The target is a DUF2288 domain-containing protein from an unclassified Cyanobacterium.

Target sequence: MSDLKTQLQEQIAEIDWKDLIPHAQRDVIIVVHDNLDLIEVANAIALNDTKTIENLISEQLIQKPNTEQLSQWNSQPTTQFQTVIVQPFVLIKNCQ

Starting nanobody, numbered sequentially along the chain: QVQLQESGGGLVQAGGSLRLSCAASGSNLLYFSMDWDRQAPGKQRELVATITYDGSTNYADSVKGRFTISRDNAKNTVYLQMNSLKPEDTAVYYCNARFSFGGGTLLEYWGQGTQVTVSS

Predicted complex (target, then binder):
Amino acid sequence: MSDLKTQLQEQIAEIDWKDLIPHAQRDVIIVVHDNLDLIEVANAIALNDTKTIENLISEQLIQKPNTEQLSQWNSQPTTQFQTVIVQPFVLIKNCQ
Amino acid sequence: QVQLQESGGGLVQAGGSLRLSCAASGSNLLYFSMDWDRQAPGKQRELVATITYDGSTNYADSVKGRFTISRDNAKNTVYLQMNSLKPEDTAVYYCNARFSFGGGTLLEYWGQGTQVTVSS
Repeated sequence: MSDLKTQLQEQIAEIDWKDLIPHAQRDVIIVVHDNLDLIEVANAIALNDTKTIENLISEQLIQKPNTEQLSQWNSQPTTQFQTVIVQPFVLIKNCQ
Repeated sequence: QVQLQESGGGLVQAGGSLRLSCAASGSNLLYFSMDWDRQAPGKQRELVATITYDGSTNYADSVKGRFTISRDNAKNTVYLQMNSLKPEDTAVYYCNARFSFGGGTLLEYWGQGTQVTVSS
């Protein structure tokens, strides 16, 4: 495991939606598909691996929060997410 | 690999119209914001028009009311309808696609440009 992945793994926290709202208001949230490893996605973004990022976007495996998600999470603000920061972005994935 | 290809440029008389197209290949740009920029000889590149992924548009003051940006997501294509063309509109027009957030851009692509020349 690379030093970068180890650092990203140490950052992972489970955060309530209510505490993520300021990041959503700044439009910095990247939603990661539940089937993906959050650290692998964070690592690809941190290294500017454009081919991997391009594929993730085209397959809708990462995306901006959509209107339905925001409405649901705002109505249930204790919904928890695995969260990691890759400045300036905040990556989130539903806890399962 | 995403590639952007502009077309529709050419020579046109002042007062005429042109429609530029920017076709994307290699990936679906549904969630991207798309820009048209232009660069005249000896000038800095300038933003002409923007269309966001949700359809919102913005225009440079110099083209408002004359140019219209639109997108066809099914064809993965962005258009610039240019009416009432002036010699000052002469430039190379570039298509740009960005997947951007409030704090930065995750991906950005540029086309190679298409020449528009407006003569008197």

All structures and effects described here come from a structural model, so they are predictions that no measurement has verified.

## Variant 1: Phe101Met + Leu106Met

After Phe101Met + Leu106Met, the binder is predicted to hold the target more loosely than the starting sequence does. In the parent's CDR3, Phe101 lies against the target's Asp27, Val28, Ile29, Ile30, Lys64 and Phe89, and Leu106 against Ile45, Ile53 and Phe89. The variant has no reliable pose; flexible methionines may fill this largely hydrophobic surface less well.

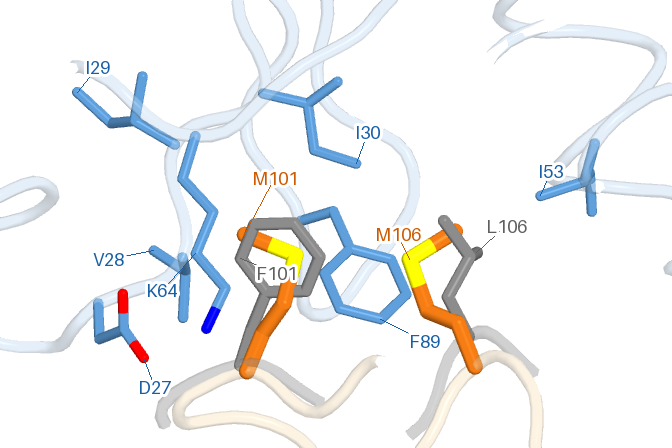
Phe101Met + Leu106Met near the target's Ile30, Ile53 and Phe89, with old side chains gray, new ones orange and target residues blue. Here and below, any dashes link polar atoms that lie close in one sampled model; the description keeps to bonds found in a majority of the models.

## Variant 2: Tyr31Met + Ser100Met

The predicted effect of Tyr31Met + Ser100Met on affinity is detrimental. Tyr31 in CDR1 touches and hydrogen-bonds to the target's Gln60, while the Ser100 backbone bonds to the target's Lys64. Methionine lacks the tyrosine hydroxyl and outsizes serine, but without a settled pose neither substitution can be singled out.

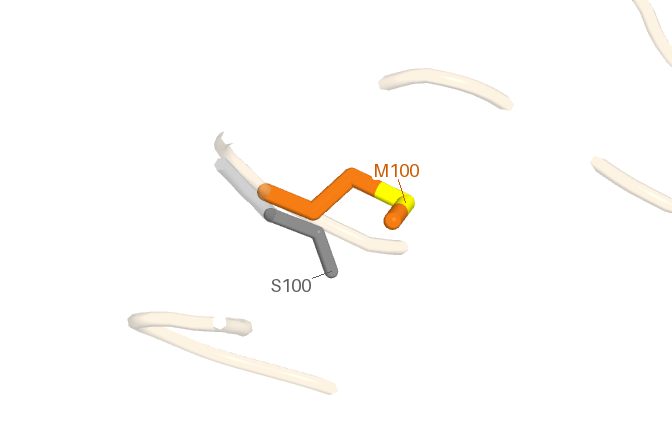
Ser100Met, with no target residue close enough to draw.

## Variant 3: Arg98His + Thr105Ser

With Arg98His + Thr105Ser, predicted recognition of the target is greatly improved, and this becomes the parent sequence. Neither residue at CDR3 position 98 makes steady contact, and both at 105 only graze the target's Phe89. The binder's Tyr31 newly touches the target's Ser58, but that hardly explains so large a gain.

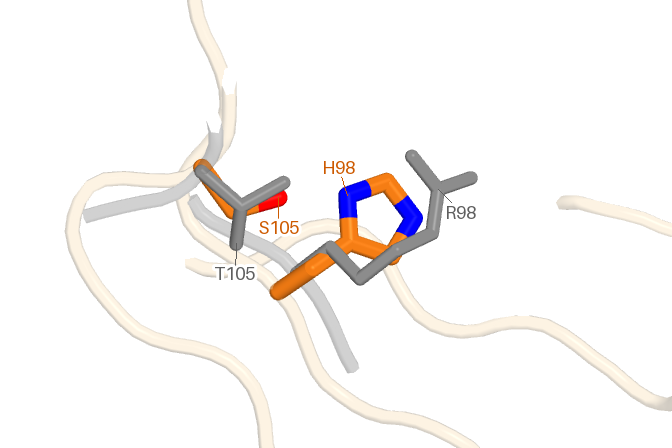
Arg98His + Thr105Ser, with no target residue near enough to show.

## Variant 4: Tyr31Arg + Gly103Asp

For modelled binding, Tyr31Arg + Gly103Asp is strongly detrimental. Tyr31 had rested on the target's Ile57, Ser58 and Gln60, and Gly103 had skimmed Arg26, Val28 and Pro88. No dependable pose emerges. Losing the ring or restricting the CDR3 backbone could each be responsible.

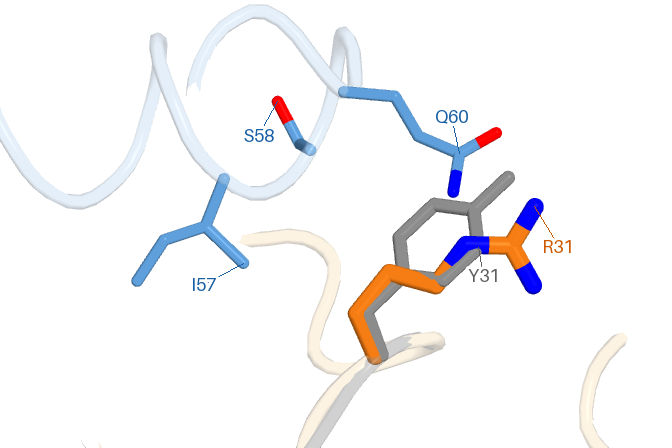
Tyr31Arg, overlaid on the parent's pose, beside the target's Ile57, Ser58 and Gln60.

## Variant 5: Leu107Ile

Under Leu107Ile, interaction with the target is expected to be essentially unaffected, and the parent stays. Isoleucine keeps this CDR3 position against the target's helical Thr50, Ile53 and Glu54, giving up Ile57. A hydrophobic side chain of equal size apparently suffices.

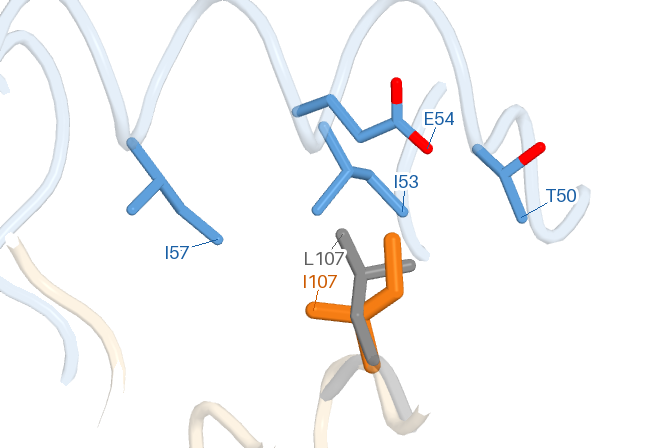
Leu107Ile beside the target's Thr50, Ile53, Glu54 and Ile57.

## Variant 6: Tyr31Met + Leu107Pro

Introducing Tyr31Met + Leu107Pro gives much looser predicted binding. Both original residues touched the target's Ile57 and its neighbours, and the model now cannot place the binder with confidence. Proline shortens the side chain and constrains the backbone, though losing Tyr31 may also contribute.

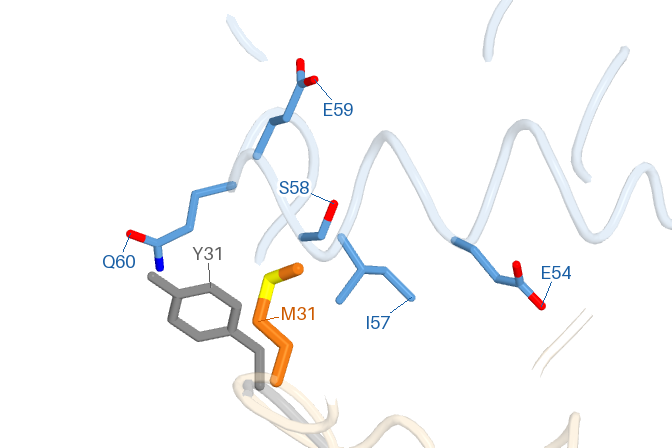
Tyr31Met, superposed on the parent's pose, near the target's Ile57, Ser58 and Gln60.

## Variant 7: Ser100Tyr + Gly102Ser

After Ser100Tyr + Gly102Ser, the binder is expected to grip far more loosely than its parent. Ser100 and Gly102 had made backbone hydrogen bonds to the target's Lys64 and Asp27, respectively. The pose becomes uncertain, perhaps because added bulk disturbs that close approach.

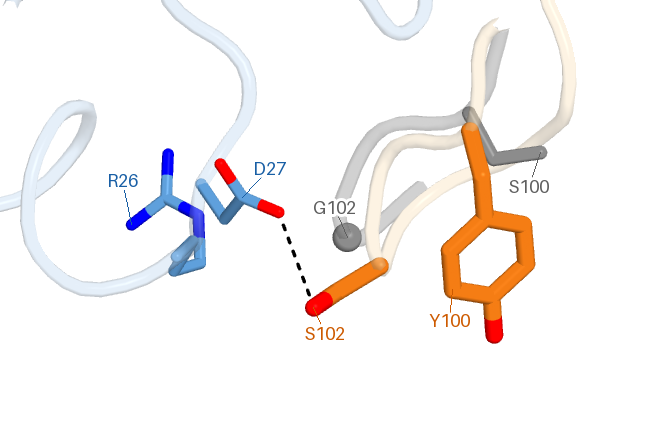
Ser100Tyr + Gly102Ser near the target's Arg26 and Asp27.

## Variant 8: Phe99Tyr

The computed effect of Phe99Tyr on affinity is beneficial, and it is carried forward. Either CDR3 ring sits on the target's Ile57, while the binder's Tyr31 loses its contact with Ser58. The hydroxyl may suit the polar surroundings, but no new hydrogen bond accounts for the gain.

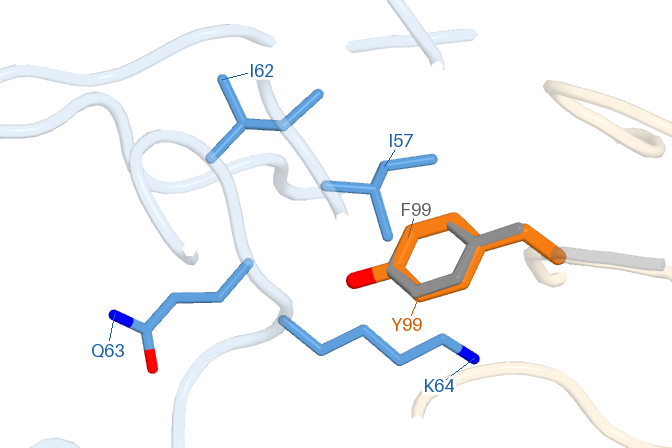
Phe99Tyr among the target's Ile57, Ile62, Gln63 and Lys64.

## Variant 9: Phe101Trp + Ser105Gly

With Phe101Trp + Ser105Gly, modelled recognition is much poorer than in the parent, and no convincing pose remains. Phe101 was surrounded by the target's Asp27 to Ile30, Lys64 and Phe89, whereas Ser105 only brushed Phe89. The indole may be too large, or glycine may loosen the loop.

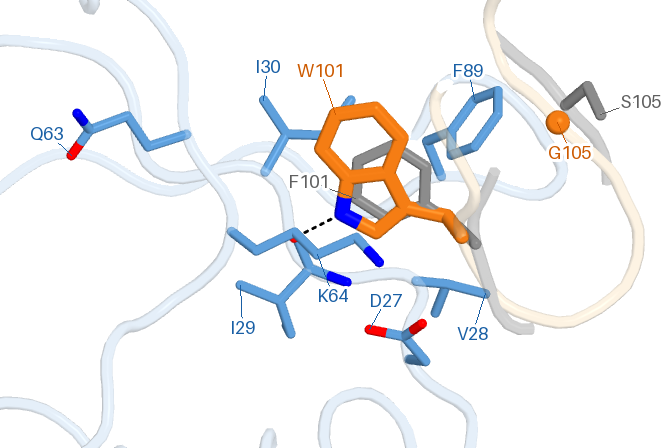
Phe101Trp + Ser105Gly with the target's Asp27 to Ile30, Lys64 and Phe89.

## Variant 10: Phe32Trp

As far as predicted binding goes, Phe32Trp is beneficial, and it joins the parent sequence. The larger CDR1 ring still meets the target's Ile57, possibly covering it better. The binder's Val2 gains packing and a backbone hydrogen bond with the target's Glu54, and its Ser27 bonds to Ser58, while Leu107 leaves Ile57. This suggests a small resettling along the helix.

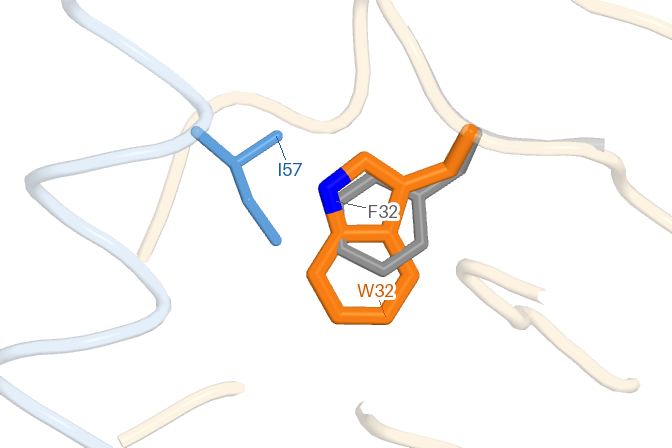
Phe32Trp against the target's Ile57.

## Variant 11: Tyr53Ser + Ser105Thr

Under Tyr53Ser + Ser105Thr, interaction is predicted to be favoured, and both are kept, restoring the original Thr105. CDR2 position 53 has no steady contact before or after, and 105 still just grazes the target's Phe89.

The effect looks indirect. The binder's Gly103 gains backbone-to-backbone hydrogen bonds with the target's Arg26 and Asp27, and Tyr99 reaches Lys64, although Phe101 loses Val28. Which substitution drives this is unresolved.

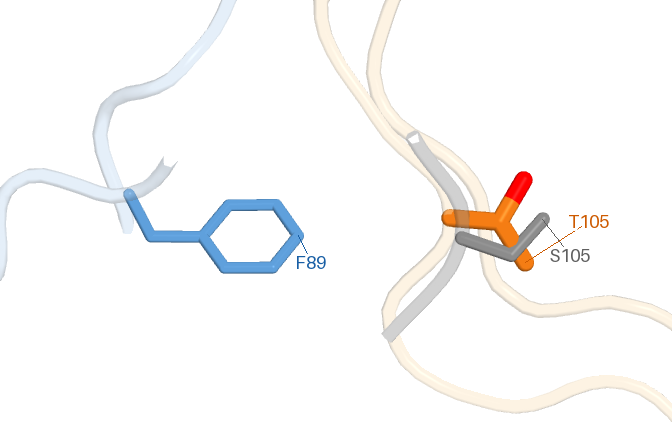
Ser105Thr beside the target's Phe89.

## Variant 12: Leu107Val

If we introduce Leu107Val, we expect looser binding. Valine keeps the target's Thr50 and Ile53 but loses Glu54, which the binder's Trp32 now touches. Since isoleucine was tolerated, the problem is probably valine's smaller size rather than its branching.

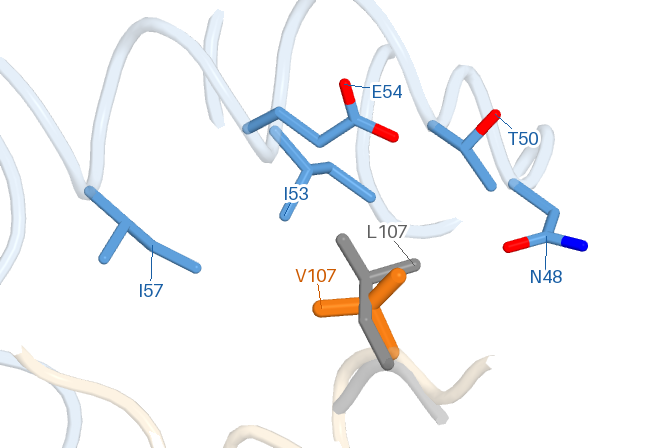
Leu107Val near the target's Thr50, Ile53 and Glu54.

## Variant 13: Asn28Leu + Tyr99Gly

After Asn28Leu + Tyr99Gly, the modelled hold on the target is far weaker, with no trustworthy pose. Asn28 in CDR1 had hydrogen-bonded to the target's Ser58, and Tyr99 had spanned Ile57 and Lys64. The pair removes both a polar group and a packing ring, so either could matter.

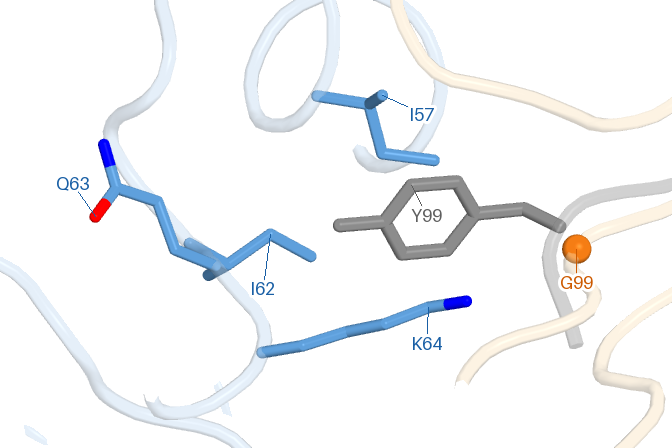
Tyr99Gly, laid onto the parent's pose, near the target's Ile57 and Lys64.

## Variant 14: Tyr109Leu

The expected effect of Tyr109Leu on affinity is severely detrimental. Tyr109 in CDR3 both leans on and hydrogen-bonds to the target's Glu54. Leucine makes no lasting contact, and the binder's Phe101 also loses Ile29. The carboxylate seems to need a partner with tyrosine's reach and hydroxyl.

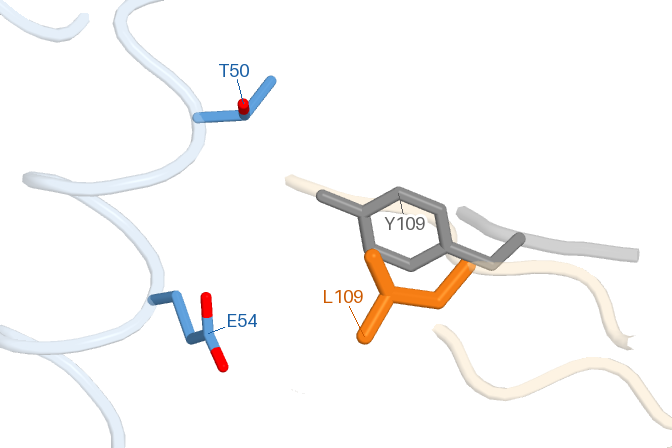
Tyr109Leu near the target's Thr50 and Glu54.

## Variant 15: Gly102Arg

With Gly102Arg, computed recognition about equals the parent's, so glycine stays. Arginine loses the backbone-to-backbone bond with the target's Asp27 but keeps another backbone hydrogen bond to it, packs against it and bonds to the Gln25 backbone. The binder's Phe101 loses Ile29. Gains and losses appear to cancel.

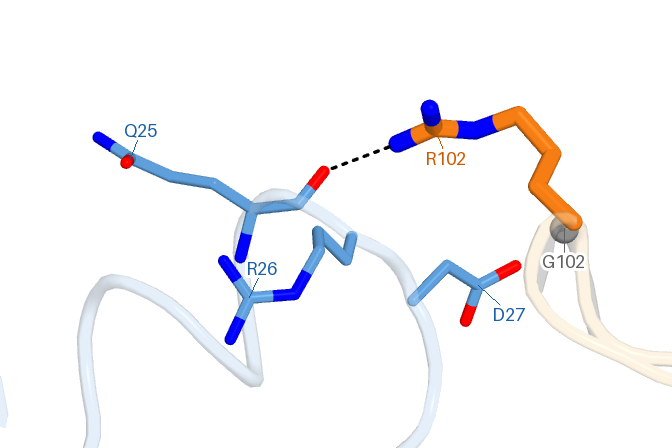
Gly102Arg alongside the target's Gln25, Arg26 and Asp27.

## Variant 16: Leu106Gln

For predicted binding, Leu106Gln is highly detrimental. Leu106 nestles among the target's Ile30, Ile45, Ile53 and Phe89, and the variant finds no reliable pose. An amide here would probably shed water without finding hydrogen-bond partners.

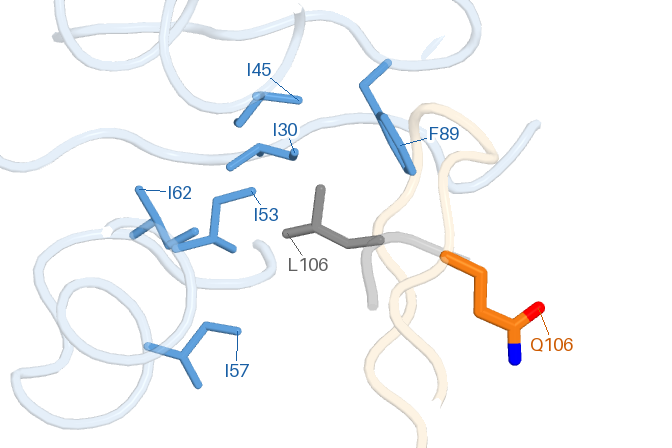
Leu106Gln, overlaid on the parent's pose, among the target's Ile30, Ile45, Ile53 and Phe89.

## Variant 17: Ser100Tyr

Under Ser100Tyr alone, the modelled interaction is strongly disfavoured. The backbone hydrogen bond to the target's Lys64 gives way to a glancing contact, and the binder's Tyr99 loses Lys64 too. The ring likely displaces the loop, which could also explain variant 7.

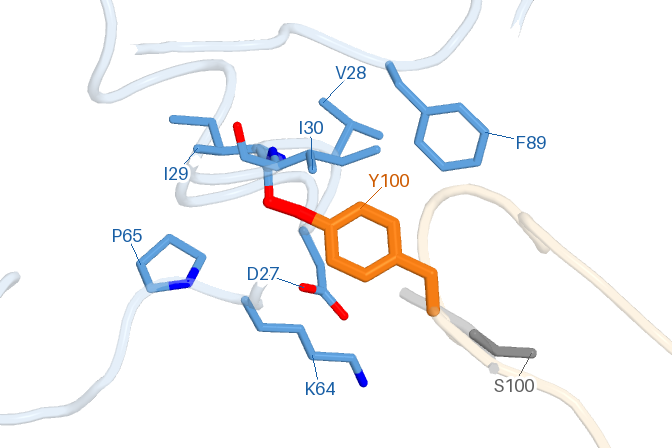
Ser100Tyr near the target's Asp27 to Ile30, Lys64 and Phe89.

## Variant 18: Leu106Met

Introducing Leu106Met alone gives looser predicted binding. Methionine touches the same target residues as leucine: Ile30, Ile45, Ile53 and Phe89. However, the binder's Gly103 loses its backbone bonds to the target's Arg26 and Asp27, and Tyr99 loses Lys64, while Phe101 regains Val28. Leucine's shape seems to position the rest of CDR3.

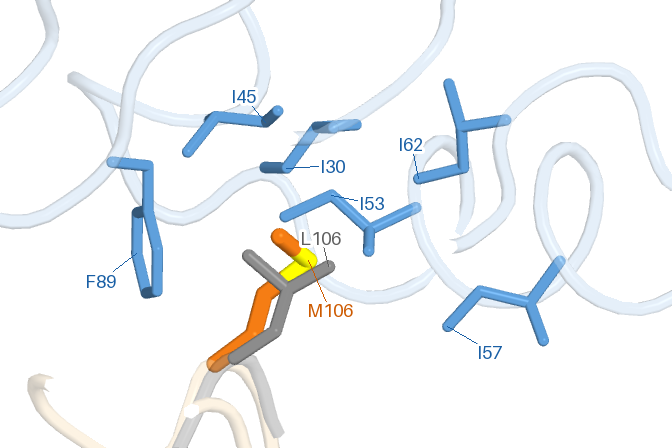
Leu106Met among the target's Ile30, Ile45, Ile53 and Phe89.

## What this target wants

The best design is variant 11, which carries Phe32Trp + Tyr53Ser + Arg98His + Phe99Tyr and is predicted to bind far better than the start, with a confidently modelled interface.

Final sequence: QVQLQESGGGLVQAGGSLRLSCAASGSNLLYWSMDWDRQAPGKQRELVATITSDGSTNYADSVKGRFTISRDNAKNTVYLQMNSLKPEDTAVYYCNAHYSFGGGTLLEYWGQGTQVTVSS

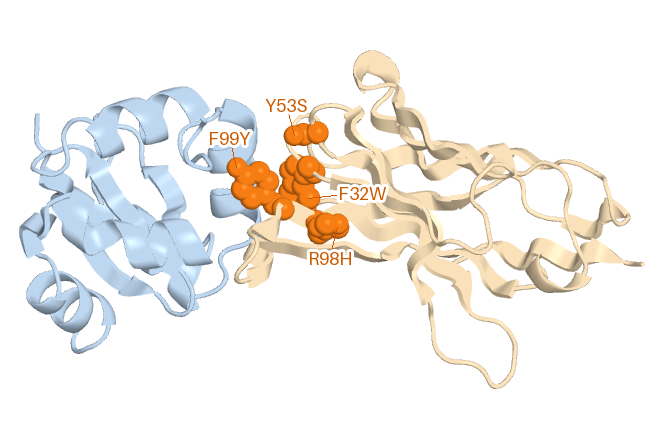
The final complex, with the target pale blue, the binder pale orange and side chains that differ from the start as orange spheres.

The predictions favour a hydrophobic CDR3 core: Leu106 against the target's Ile30, Ile45, Ile53 and Phe89, with Phe101 alongside, though 101 was only changed in pairs. Around it, the binder's backbone at 100, 102 and 103 bonds to the target's Lys64, Asp27 and Arg26. A small residue suits 100, whereas 102 accepts arginine.

Along the target's helix, the model favours the binder's Trp32 and Tyr99 on Ile57, leucine or isoleucine at 107, and Tyr109 bonding to Glu54. The binder's Val2, Ser27, Asn28 and Tyr31 add contacts with Glu54, Ser58 and Gln60. His98 and Ser53 arrived in beneficial pairs, but neither was isolated.

The predictions argue against glutamine or methionine at 106, tyrosine at 100, valine at 107 and leucine at 109. Every pair that replaced Tyr31 or Phe101 also lowered predicted binding, so both rings are safest kept.